Target, a DUF2442 domain-containing protein from Gammaproteobacteria: MGHFIAERSLLYSQKGSSNRYELNVRINEPRLVNQGEVNFEFSPGTAACKIEFNGLPESLVEEVFGADSIQALSLATNIDPYLKRLQKEYDLYWIDGEPYFEE

Starting design, a 72-residue minibinder: SIRPLSRLEVISFARAQGAKEGPEGFYKVLDEGLKEMGKSADDLKKIIESSKADDPEEMYQVLLEYYLENEN

Predicted complex (target, then binder):
């Protein structure tokens, strides 16, 4: 079962299209990073928090890293920068149809 | 198994190390993480220097803003 601890439900459309689809942004439980996950050494206690962007034509998952699990989680809740990047390719809306970002 | 980090993920990881080890930890992760992608950290270091950011959280915010405007 896919686990998440927070979610925001949005809509998106392709540029030049009026068809809108669901986009669910999900934040997973933070976890400790194991030394073997990357090819360089890092301080023990480093944590990762995964952000999933479900519903896009291509799968998109980002991980945010923090000095501990609280920092990783706190940083992952700031989803707007990632959504601004998606705005280059899509139009984004709240579930009620209002534009997600104000002009 | 090991997965390669994206450029944005390297920057986020650099903040995590910077929080524990200061600016040297930030730069070390930038260098090592981008090297795995076959890239130099020089452009990001110049952006940090131009902004006068001098602690890892400021360094991260500056790079995040640059990345989201100028990278995919």
């Amino acid at each position: 079962m896919g686990h998440f601890i927070a979610e925001r439900s949005l809509l998106y459309s392709q540029k030049g299209s009026s068809n809108r689809y669901e986009l669910n942004v999900r934040i997973n439980e933070p976890r400790l990073v194991n030394q073997g996950e990357v090819n360089f050494e890092f301080s023990p206690g480093t944590a990762a928090c995964k952000i999933e962007f479900n519903g896009l034509p291509e799968s998109l998952v980002e991980e945010v890293f923090g000095a501990d699990s609280i920092q990783a989680l706190s940083l992952a809740t700031n989803i707007d920068p990632y959504l601004k990047r998606l705005q280059k390719e899509y139009d984004l809306y709240w579930i009620d149809g209002e534009p997600y970002f104000e002009e | 198994s090991i997965r390669p980090l994206s450029r944005l993920e390297v920057i986020s990881f650099a903040r995590a190390q910077g929080a524990k080890e200061g600016p040297e930890g930030f730069y070390k992760v930038l260098d090592e993480g981008l090297k795995e992608m076959g890239k130099s950290a020089d452009d990001l270091k110049k952006i940090i220097e131009s902004s006068k950011a001098d602690d890892p959280e400021e360094m991260y915010q500056v790079l995040l803003e640059y990345y989201l405007e100028n990278e995919n």

The site combines a target loop bearing V38, F40 and F42, a strand running from E62 to G66, and a helical surface that includes L75, P81, Y82 and R85. The binder's first helix lies against the loop and strand, and its fourth meets the helical surface. All structures and outcomes here are computed predictions, with no laboratory measurement behind them.

## Round 1

In L8H/E71K, binder L8 starts against target Y82, and binder E71 has a backbone hydrogen bond to target K88. The modelled interface deteriorates. H8 hydrogen-bonds to Y82, while K71 only grazes target R85. A lysine may be unwelcome near these positive side chains, but the two mutations cannot be separated.

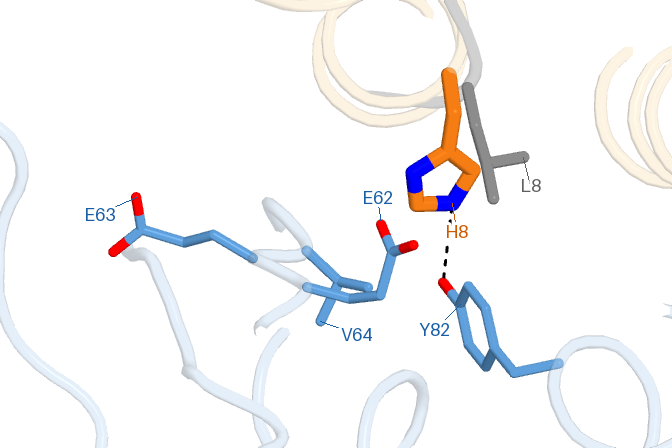
L8H with target E62, E63, V64 and Y82; close-ups show the old side chain in gray, the new in orange and target residues in blue. Throughout, dashed lines are the polar contacts of just the one model drawn; the text follows the consensus of the predictions, so the two can differ.

## Round 2

A16M lengthens a first-helix residue that rests on target F65 and G66. The result is a deterioration. Methionine reaches target T46, G66 and A67 but leaves F65, and binder Q17 loses its hydrogen bond to T46. The space probably suits only a small side chain.

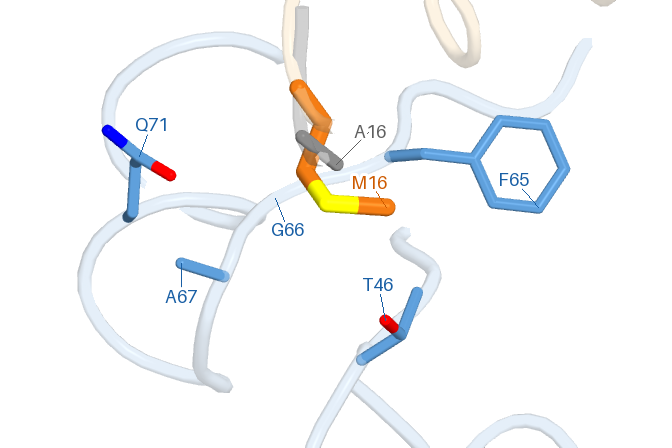
A16M with target T46, F65, G66, A67 and Q71.

## Round 3

P4E replaces a proline in the binder's opening loop that has no lasting contact with the target. The modelled interface improves, and this becomes the working design. E4 makes no lasting contact either, but nearby binder S6 gains a hydrogen bond to target E62. Removing the rigid proline may let the loop settle differently.

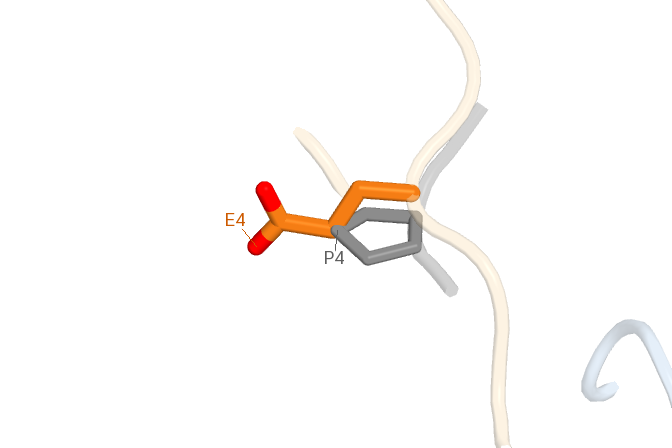
P4E, with no target residue near enough to draw.

## Round 4

I2A/R15N/G18A alters binder I2, against target V38 and N39; R15, against target L75; and G18, which is clear of the target. With these three, the modelled interface improves, and all are carried forward. A2 keeps its predecessor's partners, N15 skims target Q71 and L75, and binder S12 settles against target V64 and F65. A18 stays clear of the target but may steady the helix, as alanine often does in place of glycine. No single mutation can be credited.

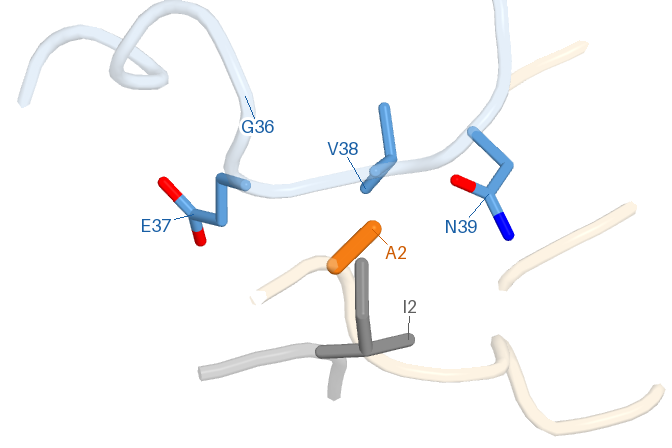
I2A with target G36, E37, V38 and N39.

## Round 5

The mutations are A2I/E9Q/Q17A. Binder A2 touches target V38 and N39, and E9 lies against target F65 and the similarly charged E63. Binder Q17 contacts target F42 and hydrogen-bonds to S43 and T46. The modelled interface deteriorates. I2 keeps the same partners, Q9 retains only F65, and A17 loses touch altogether. Losing the glutamine's hydrogen bonds is a plausible cause, though not an isolated one.

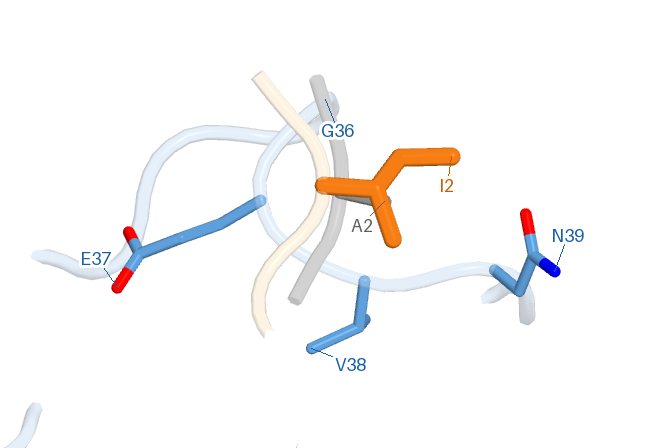
A2I with target G36, E37, V38 and N39.

## Round 6

L64R puts a charge on the binder's fourth helix, where leucine meets target P81. Here the modelled interface deteriorates. Arginine touches P81 and target Y82 and hydrogen-bonds to the backbone of N78, but binder Y60 comes away from target L75. The proline and tyrosine rings seem better served by a compact nonpolar neighbour.

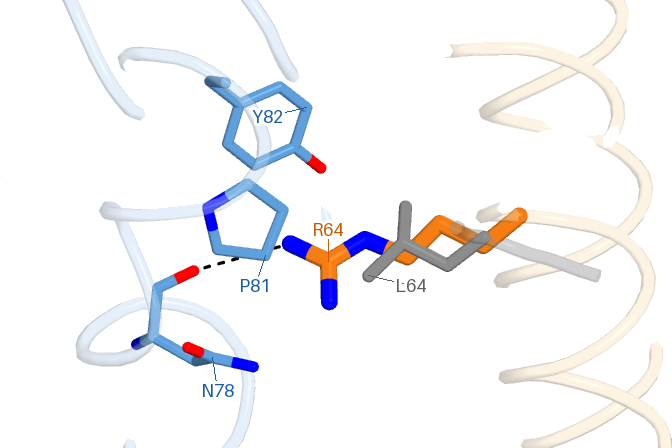
L64R with target N78, P81 and Y82.

## Round 7

L5V/Y60F/E69I changes binder L5, nestled among target V38, F40 and F65; Y60, against target L75; and E69, whose backbone bonds to target K88. A large deterioration follows. F60 and I69 preserve those contacts, and I69 adds target K84, but the shorter V5 no longer reaches F65. That gap may matter, as may removing a negative charge near K88.

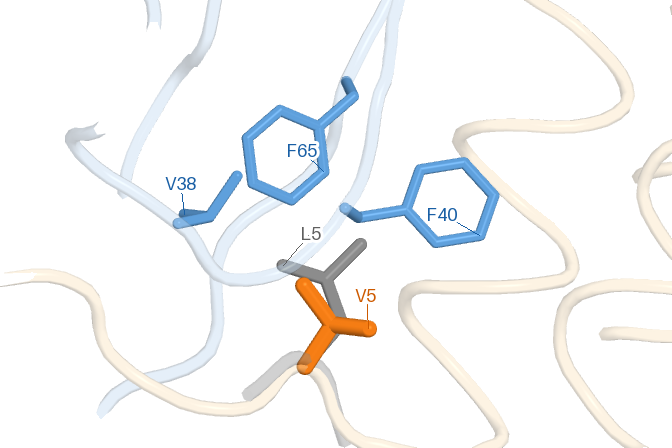
L5V with target V38, F40 and F65.

## Round 8

E21K reverses the charge of a first-helix residue that has no persistent target contact in the working design. The modelled interface is essentially unchanged, and the mutation is not kept. K21 only brushes target S43, so this position is probably too peripheral for its charge to matter.

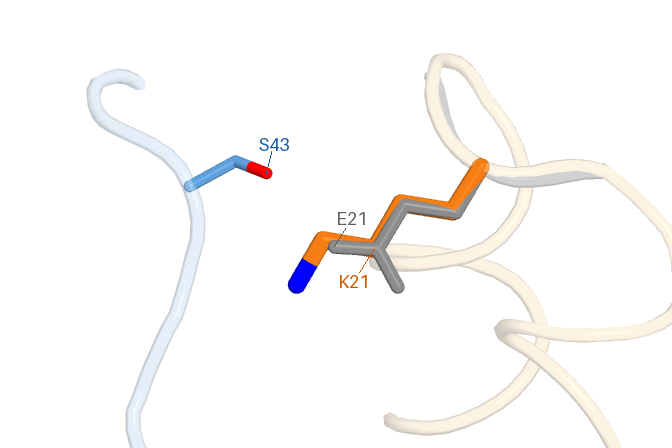
E21K with target S43.

## Round 9

In A2R/L5Q/E69D, binder A2 begins against target V38 and N39, L5 against target V38, F40 and F65, and E69 bonded through its backbone to target K88. The modelled interface deteriorates sharply. D69 keeps its bond, but R2 lifts off and Q5 holds only V38. As in round 7, position 5 loses contact with F65, suggesting a need for leucine's greasy reach, although other mutations accompany it both times.

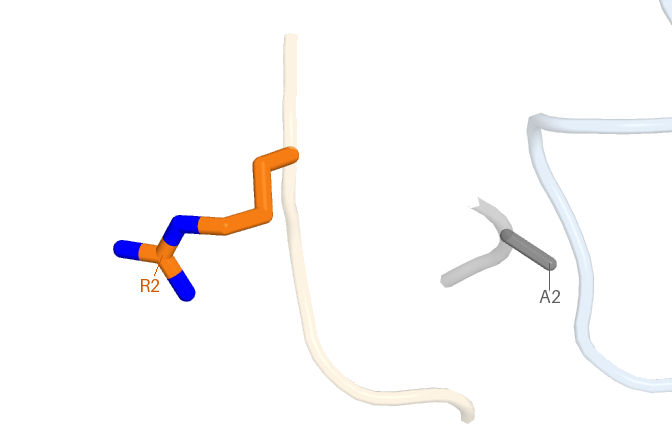
A2R, with the old binder superposed on the new pose and no target residue near enough to draw.

## Round 10

F13M/E36K replaces binder F13, which sits among target V38, F40, F42 and F65, and second-helix E36, which grazes target N39. The pair improves the modelled interface and joins the working design. M13 trades V38 for target T46, while K36 and binder V29 come to lie against F40. Flexible methionine may fit the aromatic cluster more easily, and lysine's carbon chain can cover a ring, but their shares are unknown.

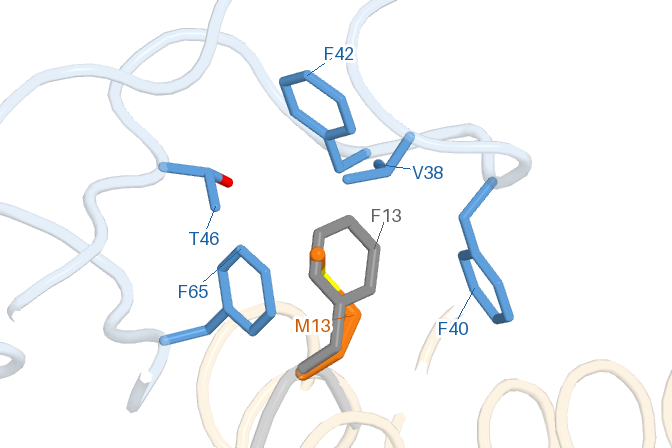
F13M with target V38, F40, F42, T46 and F65.

## Round 11

A16I places a branched side chain where the binder's alanine meets target F65 and G66. The modelled interface deteriorates markedly. I16 adds target A67, but binder S12, M13 and Q17 lose target V64, T46 and F42, respectively. Together with A16M, this suggests that bulk here props the helix away from the target.

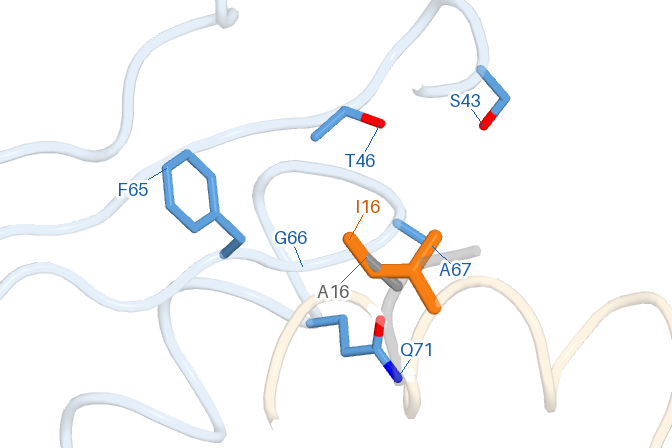
A16I with target S43, T46, F65, G66, A67 and Q71.

## Round 12

E9Q/E65D changes binder E9, against target F65 and near the negative E63, and binder E65, which has no regular target partner. The outcome is a deterioration. Q9 keeps its contact, D65 skims target P81, and binder E57 leaves target L75. Removing an apparent repulsion might be expected to help, and the contacts do not clearly explain the result.

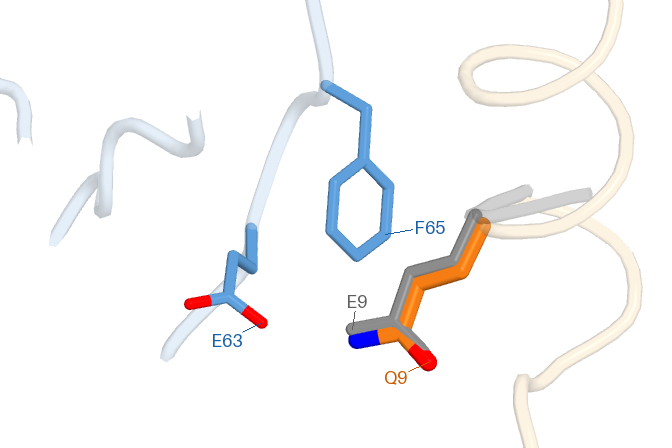
E9Q with target E63 and F65.

## Round 13

E57N/E71Q neutralizes binder E57, against target L75, and binder E71, at the fringe of target R85 and K88. The modelled interface holds about level, and the working design stays as it is. N57 exchanges L75 for a hydrogen bond to target Q71, while the new glutamine remains marginal. Neither charge appears essential, though opposing effects could cancel.

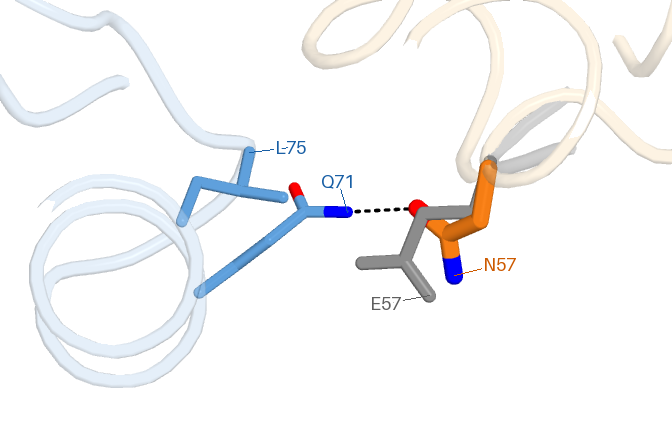
E57N with target Q71 and L75.

## Round 14

E9Q/L64R combines changes at binder E9, beside target E63 and F65, and binder L64, now against both target P81 and Y82. The modelled interface deteriorates. Q9 gains a hydrogen bond to E63, while R64 keeps only P81. The arginine is a likely contributor, since it was unfavorable alone in round 6.

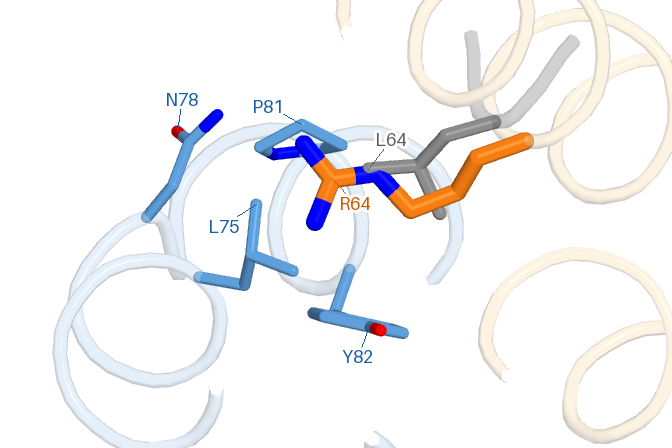
L64R with target L75, N78, P81 and Y82.

## Round 15

S12E enlarges a binder residue that lies against target V64 and F65 and hydrogen-bonds to the F65 backbone. The modelled interface deteriorates steeply. E12 keeps all these contacts, so they do not account for the drop. A larger, charged group probably fits poorly against a strand that already carries acidic E62 and E63.

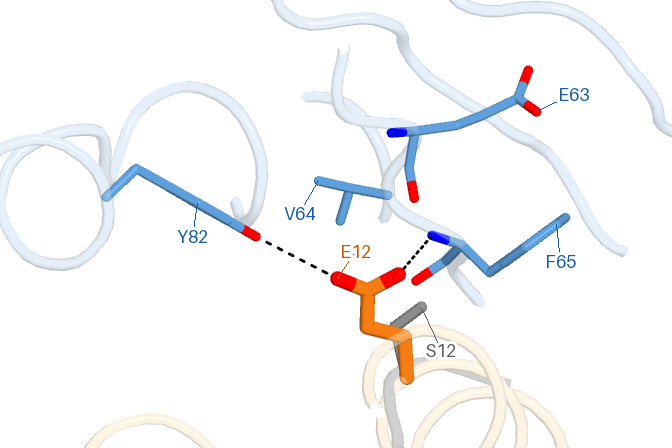
S12E with target E63, V64, F65 and Y82.

## Round 16

Y60A/E71N shortens binder Y60, which covers target L75, and binder E71, loosely near target R85 and K88. This time the modelled interface deteriorates. N71 remains peripheral, whereas A60 loses the target and binder E57 also leaves L75. Uncovering that leucine is the likelier cause, although neither mutation is tested alone.

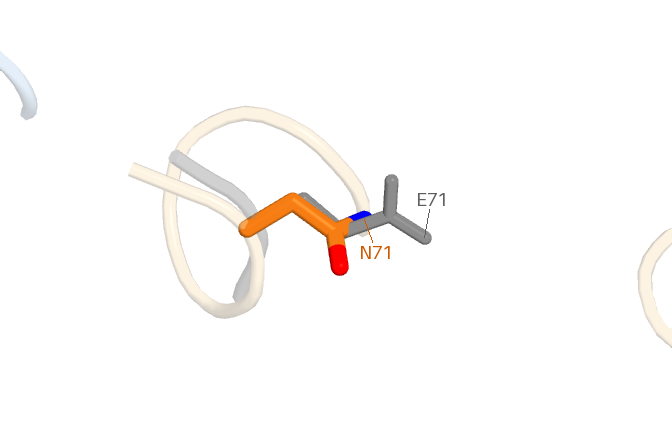
E71N, with no target residue near enough to draw.

## Round 17

E9H/L68W introduces rings at binder E9, next to target E63 and F65, and binder L68, which rests on target P81, Y82 and R85. The deterioration in the modelled interface is large. H9 touches both E63 and F65, but W68 loses all three of leucine's partners and makes only a backbone bond to target K88. Tryptophan may be too bulky here, though histidine could share the blame.

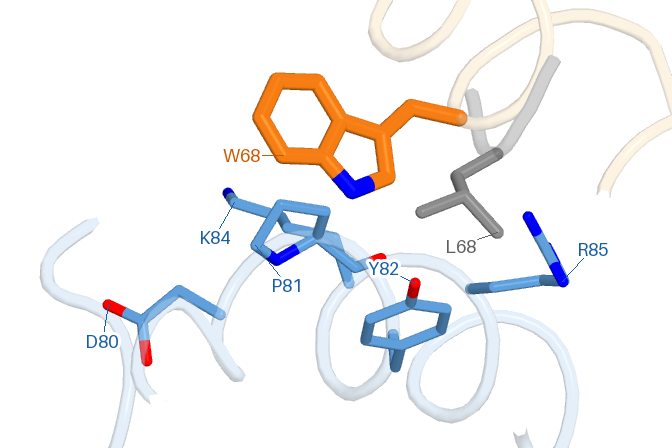
L68W with target D80, P81, Y82, K84 and R85.

## Round 18

M13L/L68D replaces binder M13, among target F40, F42, T46 and F65, and binder L68, against target P81, Y82 and R85. The modelled interface deteriorates greatly. L13 reaches only F40 and F65, and D68 gives up leucine's contacts for a salt bridge to target K88. The new charge pair apparently cannot offset the nonpolar contact lost across the two positions.

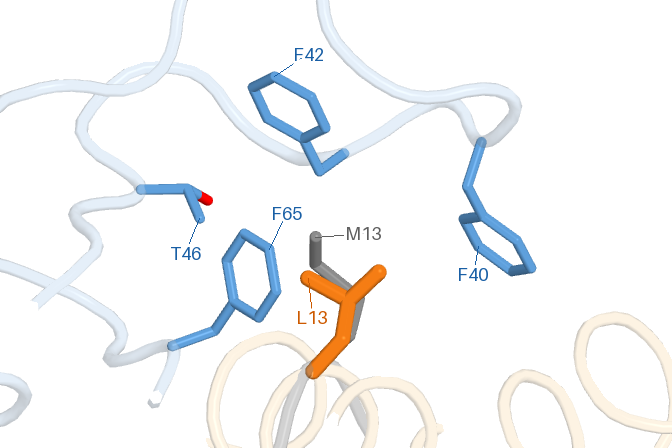
M13L with target F40, F42, T46 and F65.

## What the predictions favor

The best design overall comes from round 10 and carries I2A/P4E/F13M/R15N/G18A/E36K. Its interface is confidently predicted and greatly improved over the start.

Final design: SARELSRLEVISMANAQAAKEGPEGFYKVLDEGLKKMGKSADDLKKIIESSKADDPEEMYQVLLEYYLENEN

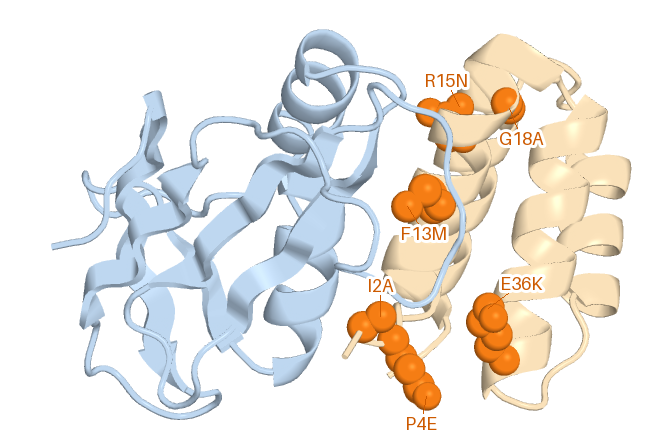
The final complex, with the target in pale blue, the binder in pale orange and side chains that differ from the start as orange spheres.

The predictions favor nonpolar cover for two parts of this target. Around target V38, F40, F42 and F65, that means leucine at binder position 5 and methionine at 13, with V29, E32 and K36 helping to cover F40. On the target's helical surface, it means leucines at binder 64 and 68 against P81 and Y82, and a large residue such as Y60 over L75. Among these, only position 64 is tested alone.

Where the first helix meets the target strand, small side chains are preferred, with serine at 12 and alanine at 16. Binder Q17 supplies hydrogen bonds to target S43 and T46. Every design that replaces binder E9 fares worse despite the neighbouring target E63, though other mutations are always present. Binder position 21 tolerates either charge.

The clearest things to avoid are bulk at 16, glutamate at 12 and arginine at 64. More tentatively, the models disfavor shortening L5 or making it polar, and trading the snug fit of L68 for a large ring or a salt bridge.